User: The target is a cytoplasmic protein from Bacillus.

Target sequence: MKKYQVFYNIFSPSGQQYAEEYLEIYALTPEHVRQEMEKEFRRRLGNLYQWEIVVQQAEDEQLVLF

Starting minibinder: SEIKKAIEDMVKEGYSRFNLSPKSREILEEIAEILLKGVDEEGLKEARKILREKNIESIKMQIFLMTRIPGLEILKEEQ

Computed backbone of the complex, before any changes:
């Protein structure tokens, strides 16, 4: 598990910014974070809304044991 | 109240959508309890702190909870 910083924007069908937020999420890969975020947004908002999701790995979190 | 119902619906949805471990159930209920006391600056801050500090085992549940709290803040402002 690694810690990811997630920034997202959601846009209404007219293109206006509907939501903007920052999250910290623990996951195995940044792609897994993106996929699950998109599933939640699609479930909640449907197909007419658009979103931008930026996933960055938090600095120096390692799963390597000594 | 409409906020109270929204919080209770969040808990119900959490139980119905996810196979919650005992720890994840405790986290969900702790957040709900805090927010039921008040969706004010202090309650929102405390709920977000719990989400940052407690280890939620499910990425789906992390995302569900973290994106619901802003929705409750918006709902409060509409009342």

The structures and binding effects discussed here, however believable, are computed rather than measured.

Is p.Ile59Ser + p.Met61Phe in the binder likely to harm binding?

Advisor: No, it is predicted to help greatly, and this variant becomes the incumbent, the design that subsequent substitutions build on. In binder helix 4, Ile59 lies against target Ile25, His32, Val33 and Glu36, whereas serine only grazes target Ile25 and Tyr26. Neither residue at 61 keeps a target contact. The binder shifts, and its Arg48 gains a salt bridge to target Glu20. That repositioning may explain the gain, but neither substitution can be credited alone.

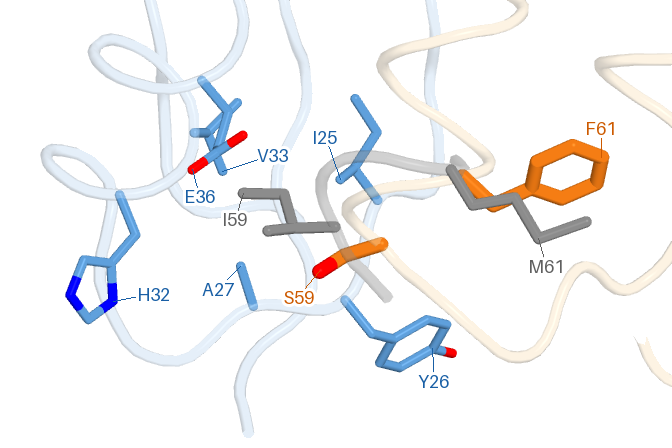
The p.Ile59Ser + p.Met61Phe substitutions with target Ile25, His32, Val33 and Glu36, showing old side chains in gray, new ones in orange and target residues in blue. In every panel, a dashed line is a polar contact in that particular model; a bond that most other predictions lack is treated as absent in the text.

User: How should the p.Pro70Leu variant rank against the incumbent?

Advisor: Above it in predicted binding, so Leu70 is kept. Proline in helix 4 touches target Tyr8, while leucine also reaches Ile10 and Tyr18 on the target's strands. The longer hydrophobic side chain probably covers this patch better, and leucine generally suits a helix.

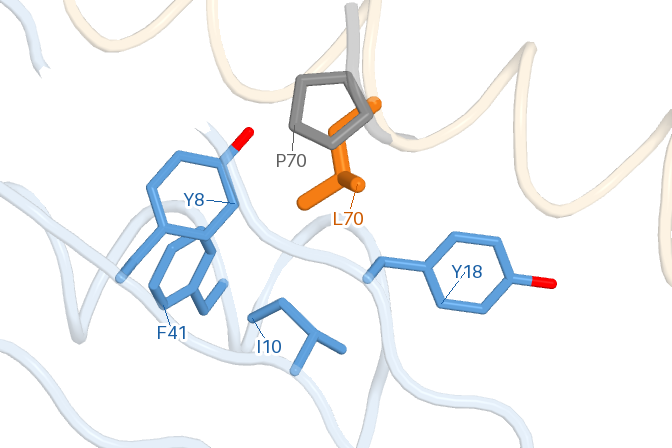
The p.Pro70Leu substitution with target Tyr8, Ile10, Tyr18 and Phe41.

User: Is the p.Met66Phe variant predicted to bind less well than the incumbent?

Advisor: Yes, much weaker binding is predicted, and methionine stays. From helix 4, it nestles among target Tyr8, Leu23, Met37 and Phe41. Phenylalanine loses Phe41, and binder Leu51 parts from target Leu23. A flexible chain seems to fit this hydrophobic cluster better than a rigid ring.

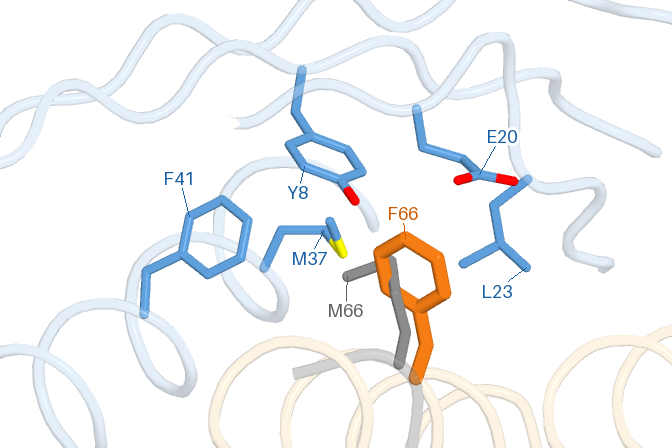
The p.Met66Phe substitution with target Tyr8, Leu23, Met37 and Phe41.

User: Classify binding after p.Arg17Tyr as increased, decreased or unchanged.

Advisor: Sharply decreased, by prediction. Arg17 in binder helix 1 forms a salt bridge with target Glu40, despite lying against the positively charged target Arg43. The variant cannot be placed reliably on the target, so its contacts are unknown, but losing the charge pair is a plausible cause.

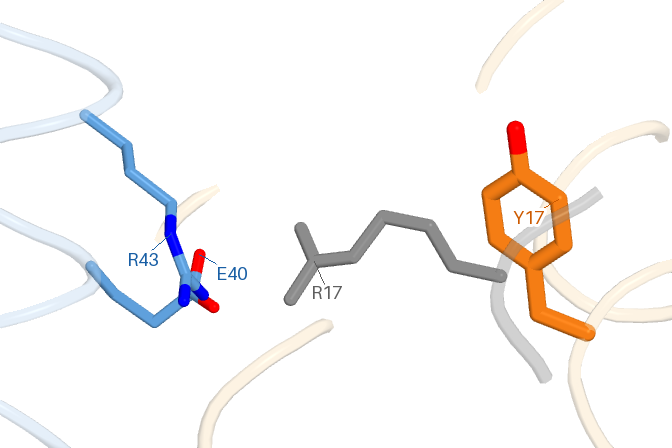
The p.Arg17Tyr substitution with target Glu40 and Arg43.

User: Is the effect of p.Glu77Asp on affinity positive, negative or null?

Advisor: About null in the prediction, so the incumbent stands. Either acid at this helix 4 position rests on target Tyr18. The shorter aspartate adds a hydrogen bond to it, while binder Glu78 loses its bonds to target Ser12 and Tyr18. These changes may cancel.

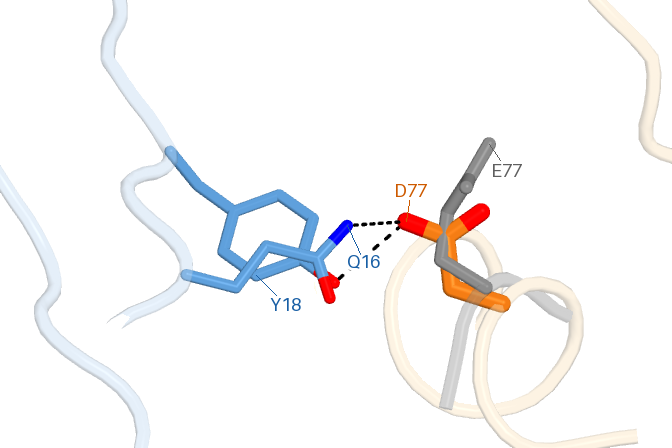
The p.Glu77Asp substitution with target Gln16 and Tyr18.

User: Is p.Arg48Lys + p.Gln62Trp + p.Glu77Ile likely to be harmful?

Advisor: Yes, it is predicted to be very harmful. In the incumbent, Arg48 of helix 3 pairs with target Glu20, Gln62 of helix 4 hydrogen-bonds to the backbone of target Glu24, and Glu77 touches target Tyr18. No dependable bound arrangement emerges for the variant, so the damage cannot be traced to any one substitution.

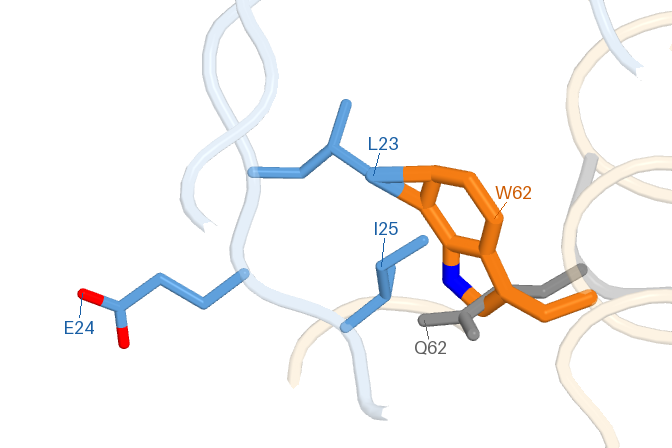
The p.Gln62Trp substitution with target Leu23, Glu24 and Ile25.

User: Where should p.Leu51Lys + p.Phe64Gly + p.Glu78His rank against the incumbent?

Advisor: Far below it in predicted binding. Binder Leu51 normally meets target Leu23, Phe64 skims target Glu40, and Glu78 hydrogen-bonds to target Ser12, Ser14 and Tyr18. Putting charge on a hydrophobic contact, or glycine in a helix, could be costly, but the variant's placement is too uncertain to tell.

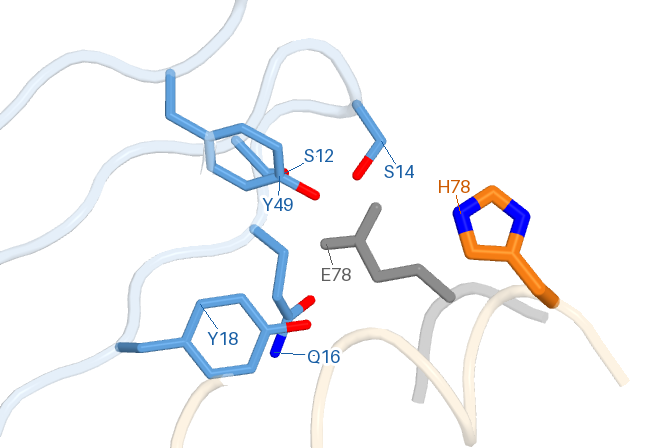
The p.Glu78His substitution, overlaid on the earlier design's pose, with target Ser12, Ser14 and Tyr18.

User: Would one expect p.Arg48Ser + p.Ile63Tyr + p.Phe64Tyr to bind less well?

Advisor: Yes, far weaker binding is predicted. Serine cannot reproduce binder Arg48's salt bridge to target Glu20, and tyrosine may be too bulky where Ile63 of helix 4 fits against target Ile25, Glu36, Met37 and Glu40. Binder Phe64 has little contact to lose. These remain inferences, since the variant has no trustworthy modelled complex.

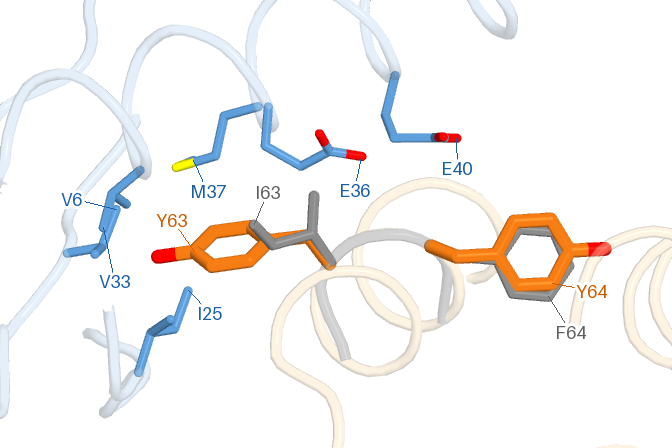
The p.Ile63Tyr + p.Phe64Tyr substitutions, overlaid on the earlier design's pose, with target Ile25, Glu36, Met37 and Glu40.

User: Does p.Lys60Leu + p.Thr67Ser leave binding increased, decreased or unchanged?

Advisor: Decreased, as modelled. In helix 4, leucine keeps Lys60's contact with target Glu36 but lacks its complementary charge. Thr67 touches target Glu40, Phe41 and Arg44, while serine keeps only Glu40, adding a hydrogen bond. Binder Arg68 also loses its salt bridge to Glu40. Either substitution could be responsible.

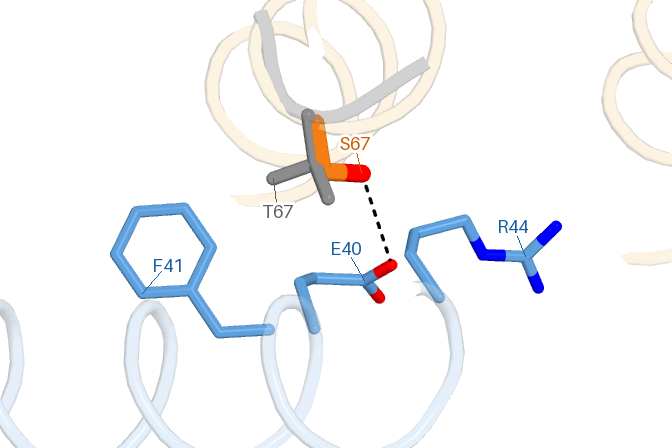
The p.Thr67Ser substitution with target Glu40, Phe41 and Arg44.

User: Is the effect of p.Thr67Asp + p.Ile74Ala positive, negative or null?

Advisor: Strongly negative for predicted affinity. Asp67 keeps threonine's neighbors and forms a salt bridge with target Arg44, but brings negative charge beside target Glu40. Farther along helix 4, Ile74 spans target Tyr18 and Tyr49, whereas alanine reaches only Tyr18. Repulsion and lost hydrophobic contact may both contribute.

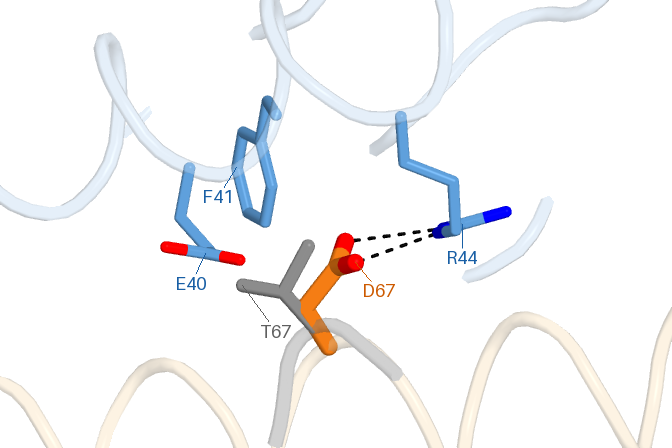
The p.Thr67Asp substitution with target Glu40, Phe41 and Arg44.

User: Is p.Gln62Arg + p.Leu70Val likely to hurt binding?

Advisor: No, it is predicted to be roughly neutral, and the incumbent stays. Position 62 trades its hydrogen bond to the target Glu24 backbone for contact with target Ile25. The smaller Val70 keeps target Tyr8 and Ile10 but loses Tyr18. Binder Ile74 picks up target Ile10 and Leu45, perhaps compensating.

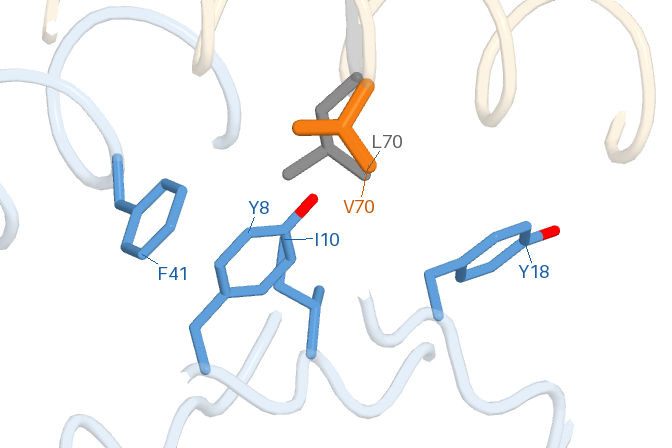
The p.Leu70Val substitution with target Tyr8, Ile10 and Tyr18.

User: How should p.Arg17Tyr + p.Leu51Val be ranked?

Advisor: Far below the incumbent in computed binding. Tyr17 makes no lasting contact, forfeiting arginine's salt bridge to target Glu40, and binder Arg68 loses its own bridge there. In helix 3, valine scarcely reaches target Leu23, which leucine rests against. Since p.Arg17Tyr alone fares very poorly, it may be enough to explain this result.

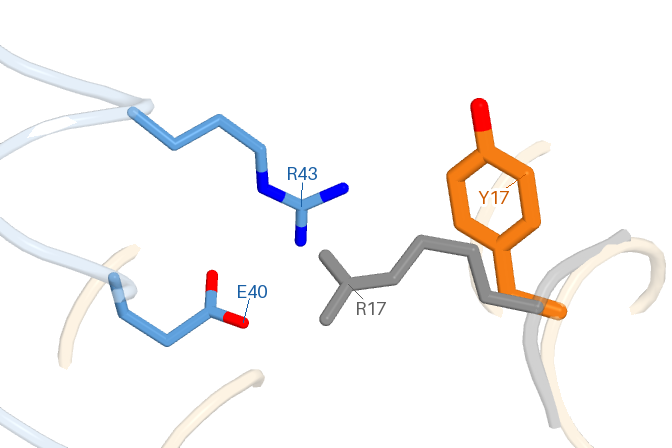
The p.Arg17Tyr substitution beside target Glu40 and Arg43.

User: Is p.Arg52Ile + p.Phe64Asn + p.Leu70Met expected to bind less well?

Advisor: Yes, much poorer binding is expected. Binder Arg52 only brushes target Tyr22 and Leu23, as Phe64 does target Glu40, while Leu70 sits on target Tyr8, Ile10 and Tyr18. The variant's position is unresolved, so contacts do not explain the loss.

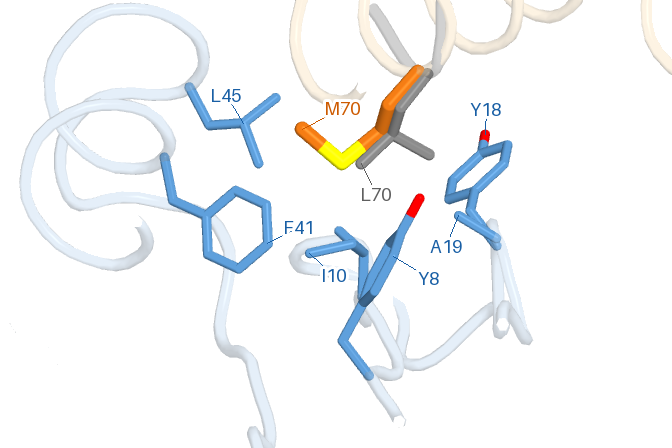
The p.Leu70Met substitution with target Tyr8, Ile10, Tyr18 and Phe41.

User: Classify binding with p.Gln62Lys + p.Glu77Asp as increased, decreased or unchanged.

Advisor: Increased in the prediction, making this the incumbent. Lys62 preserves glutamine's hydrogen bond to the target Glu24 backbone and lays its long chain against target Leu23 and Ile25. Asp77 again adds a hydrogen bond to target Tyr18, and binder Glu13 gains a salt bridge to target Arg44. Because p.Glu77Asp alone is neutral, lysine probably drives the gain, though the pair may cooperate.

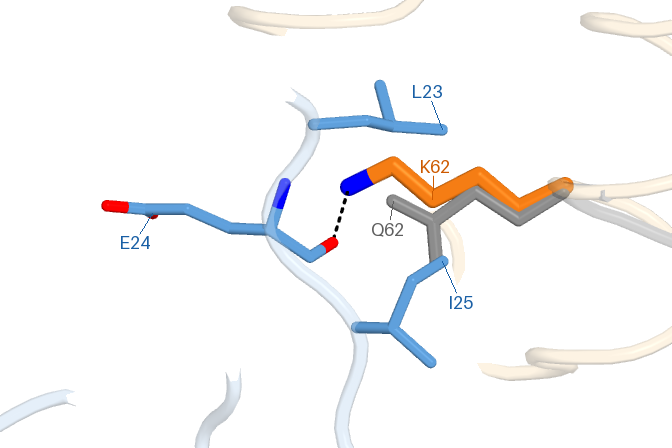
The p.Gln62Lys substitution with target Leu23, Glu24 and Ile25.

User: Is the effect of p.Lys60Ser + p.Arg68Trp on affinity positive, negative or null?

Advisor: Essentially null, as computed, so neither is kept. Serine gives up most of Lys60's contact with target Glu36. Tryptophan at 68, also in helix 4, lies against target Arg44 as arginine does, but without the like charge. Relief of that repulsion might offset the loss.

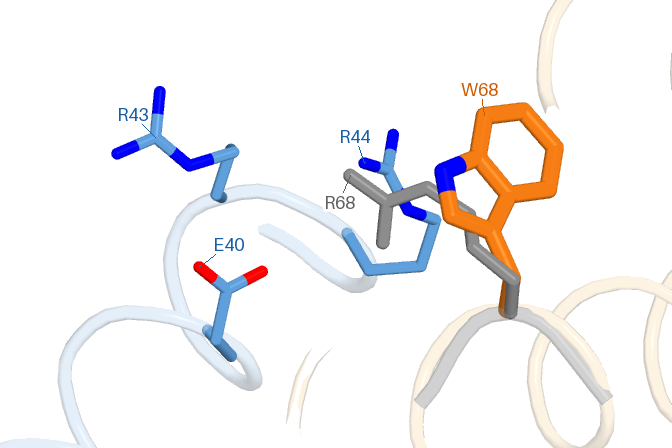
The p.Arg68Trp substitution with target Glu40, Arg43 and Arg44.

User: Is p.Ser59Tyr + p.Thr67Ser + p.Gly71Lys likely to be harmful?

Advisor: No, it is predicted to be beneficial, and all three carry forward. Tyr59 exchanges serine's hydrogen bond to the target Tyr26 backbone for broad contact with target Ile25, Ala27, His32 and Glu36. Ser67 again hydrogen-bonds to target Glu40 while releasing Phe41 and Arg44. Where Gly71 has no stable contact, lysine lies along target Arg44 and bonds to its backbone. Binder Leu70 also reaches target Phe41. Neighbors may thus cover what Thr67 leaves behind, although no substitution is isolated.

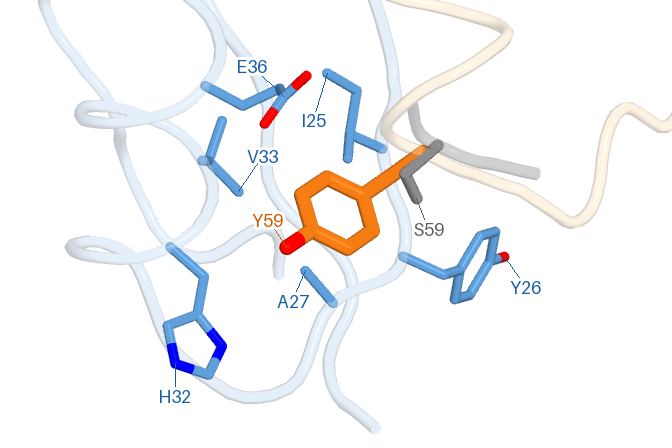
The p.Ser59Tyr substitution with target Ile25, Ala27, His32 and Glu36.

User: How should p.Arg48Ser + p.Leu70Phe rank against this incumbent?

Advisor: Far below it in predicted binding. Ser48 loses the salt bridge to target Glu20. Phe70 retains target Ile10 and Tyr18 but loses Tyr8 and Phe41, suggesting that the ring fits less well than leucine. Either loss could matter.

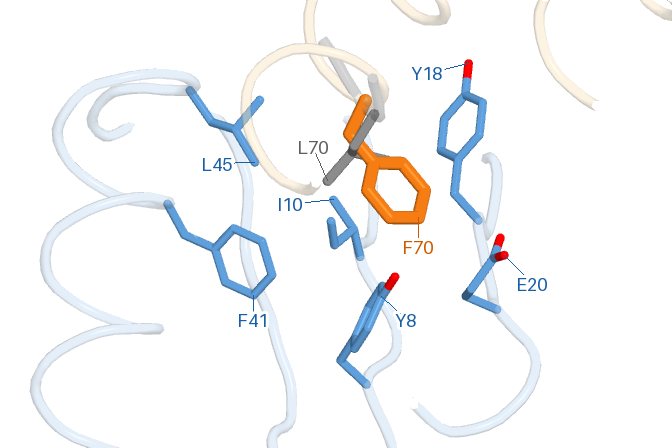
The p.Leu70Phe substitution with target Tyr8, Ile10, Tyr18 and Phe41.

User: Would one expect p.Phe64Tyr to bind less well than the incumbent?

Advisor: No, comparable binding is expected, and Phe64 stays. This helix 4 residue makes only glancing contact with target Glu40 and Arg44. Tyrosine settles more fully against Glu40, apparently to little effect.

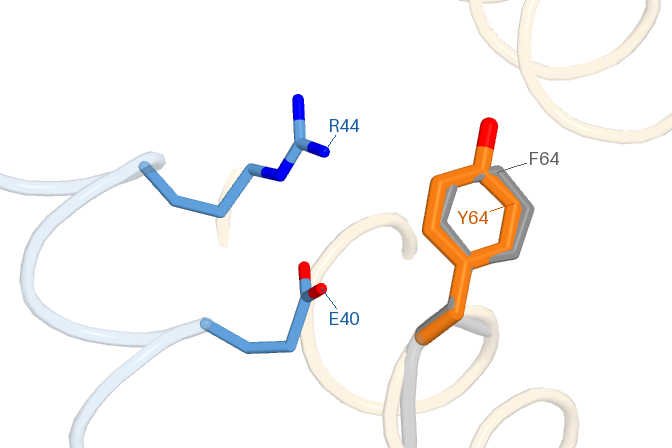
The p.Phe64Tyr substitution with target Glu40 and Arg44.

User: Which design is best overall?

Advisor: The incumbent, predicted to bind far better than the start, with a confidently modelled interface. It carries p.Ile59Tyr + p.Met61Phe + p.Gln62Lys + p.Thr67Ser + p.Pro70Leu + p.Gly71Lys + p.Glu77Asp.

Final sequence: SEIKKAIEDMVKEGYSRFNLSPKSREILEEIAEILLKGVDEEGLKEARKILREKNIESYKFKIFLMSRILKLEILKDEQ

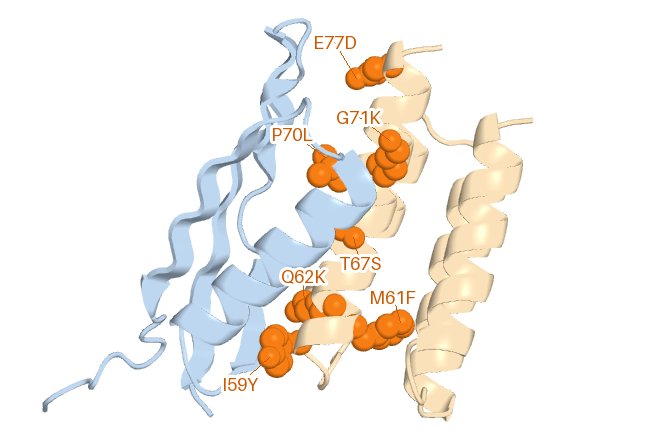
The whole final complex, with the target pale blue, the binder pale orange and side chains that differ from the start as orange spheres.

User: What does this target want from a binder?

Advisor: The predictions favor an interface carried by helix 4, with aliphatic side chains on the target's hydrophobic surface: Ile63, flexible Met66, Leu70 and Ile74, supported by Leu51 from helix 3. Tyrosine is accommodated at 59, and lysines at 62 and 71 combine packing with hydrogen bonds to the target backbone. Ser67 appears in an improved variant only alongside Tyr59 and Lys71.

Around that core, they favor complementary charges: binder Arg17 with target Glu40, binder Arg48 with target Glu20, and binder Glu13 with target Arg44. Position 64 tolerates phenylalanine or tyrosine, and 77 either acid.

The clearest things to avoid in the binder are phenylalanine at 66 and tyrosine at 17. Replacing Arg48, placing rings at 63 or 70, introducing an acid at 67 and shrinking Ile74 also look unfavorable, though that evidence comes only from combined substitutions.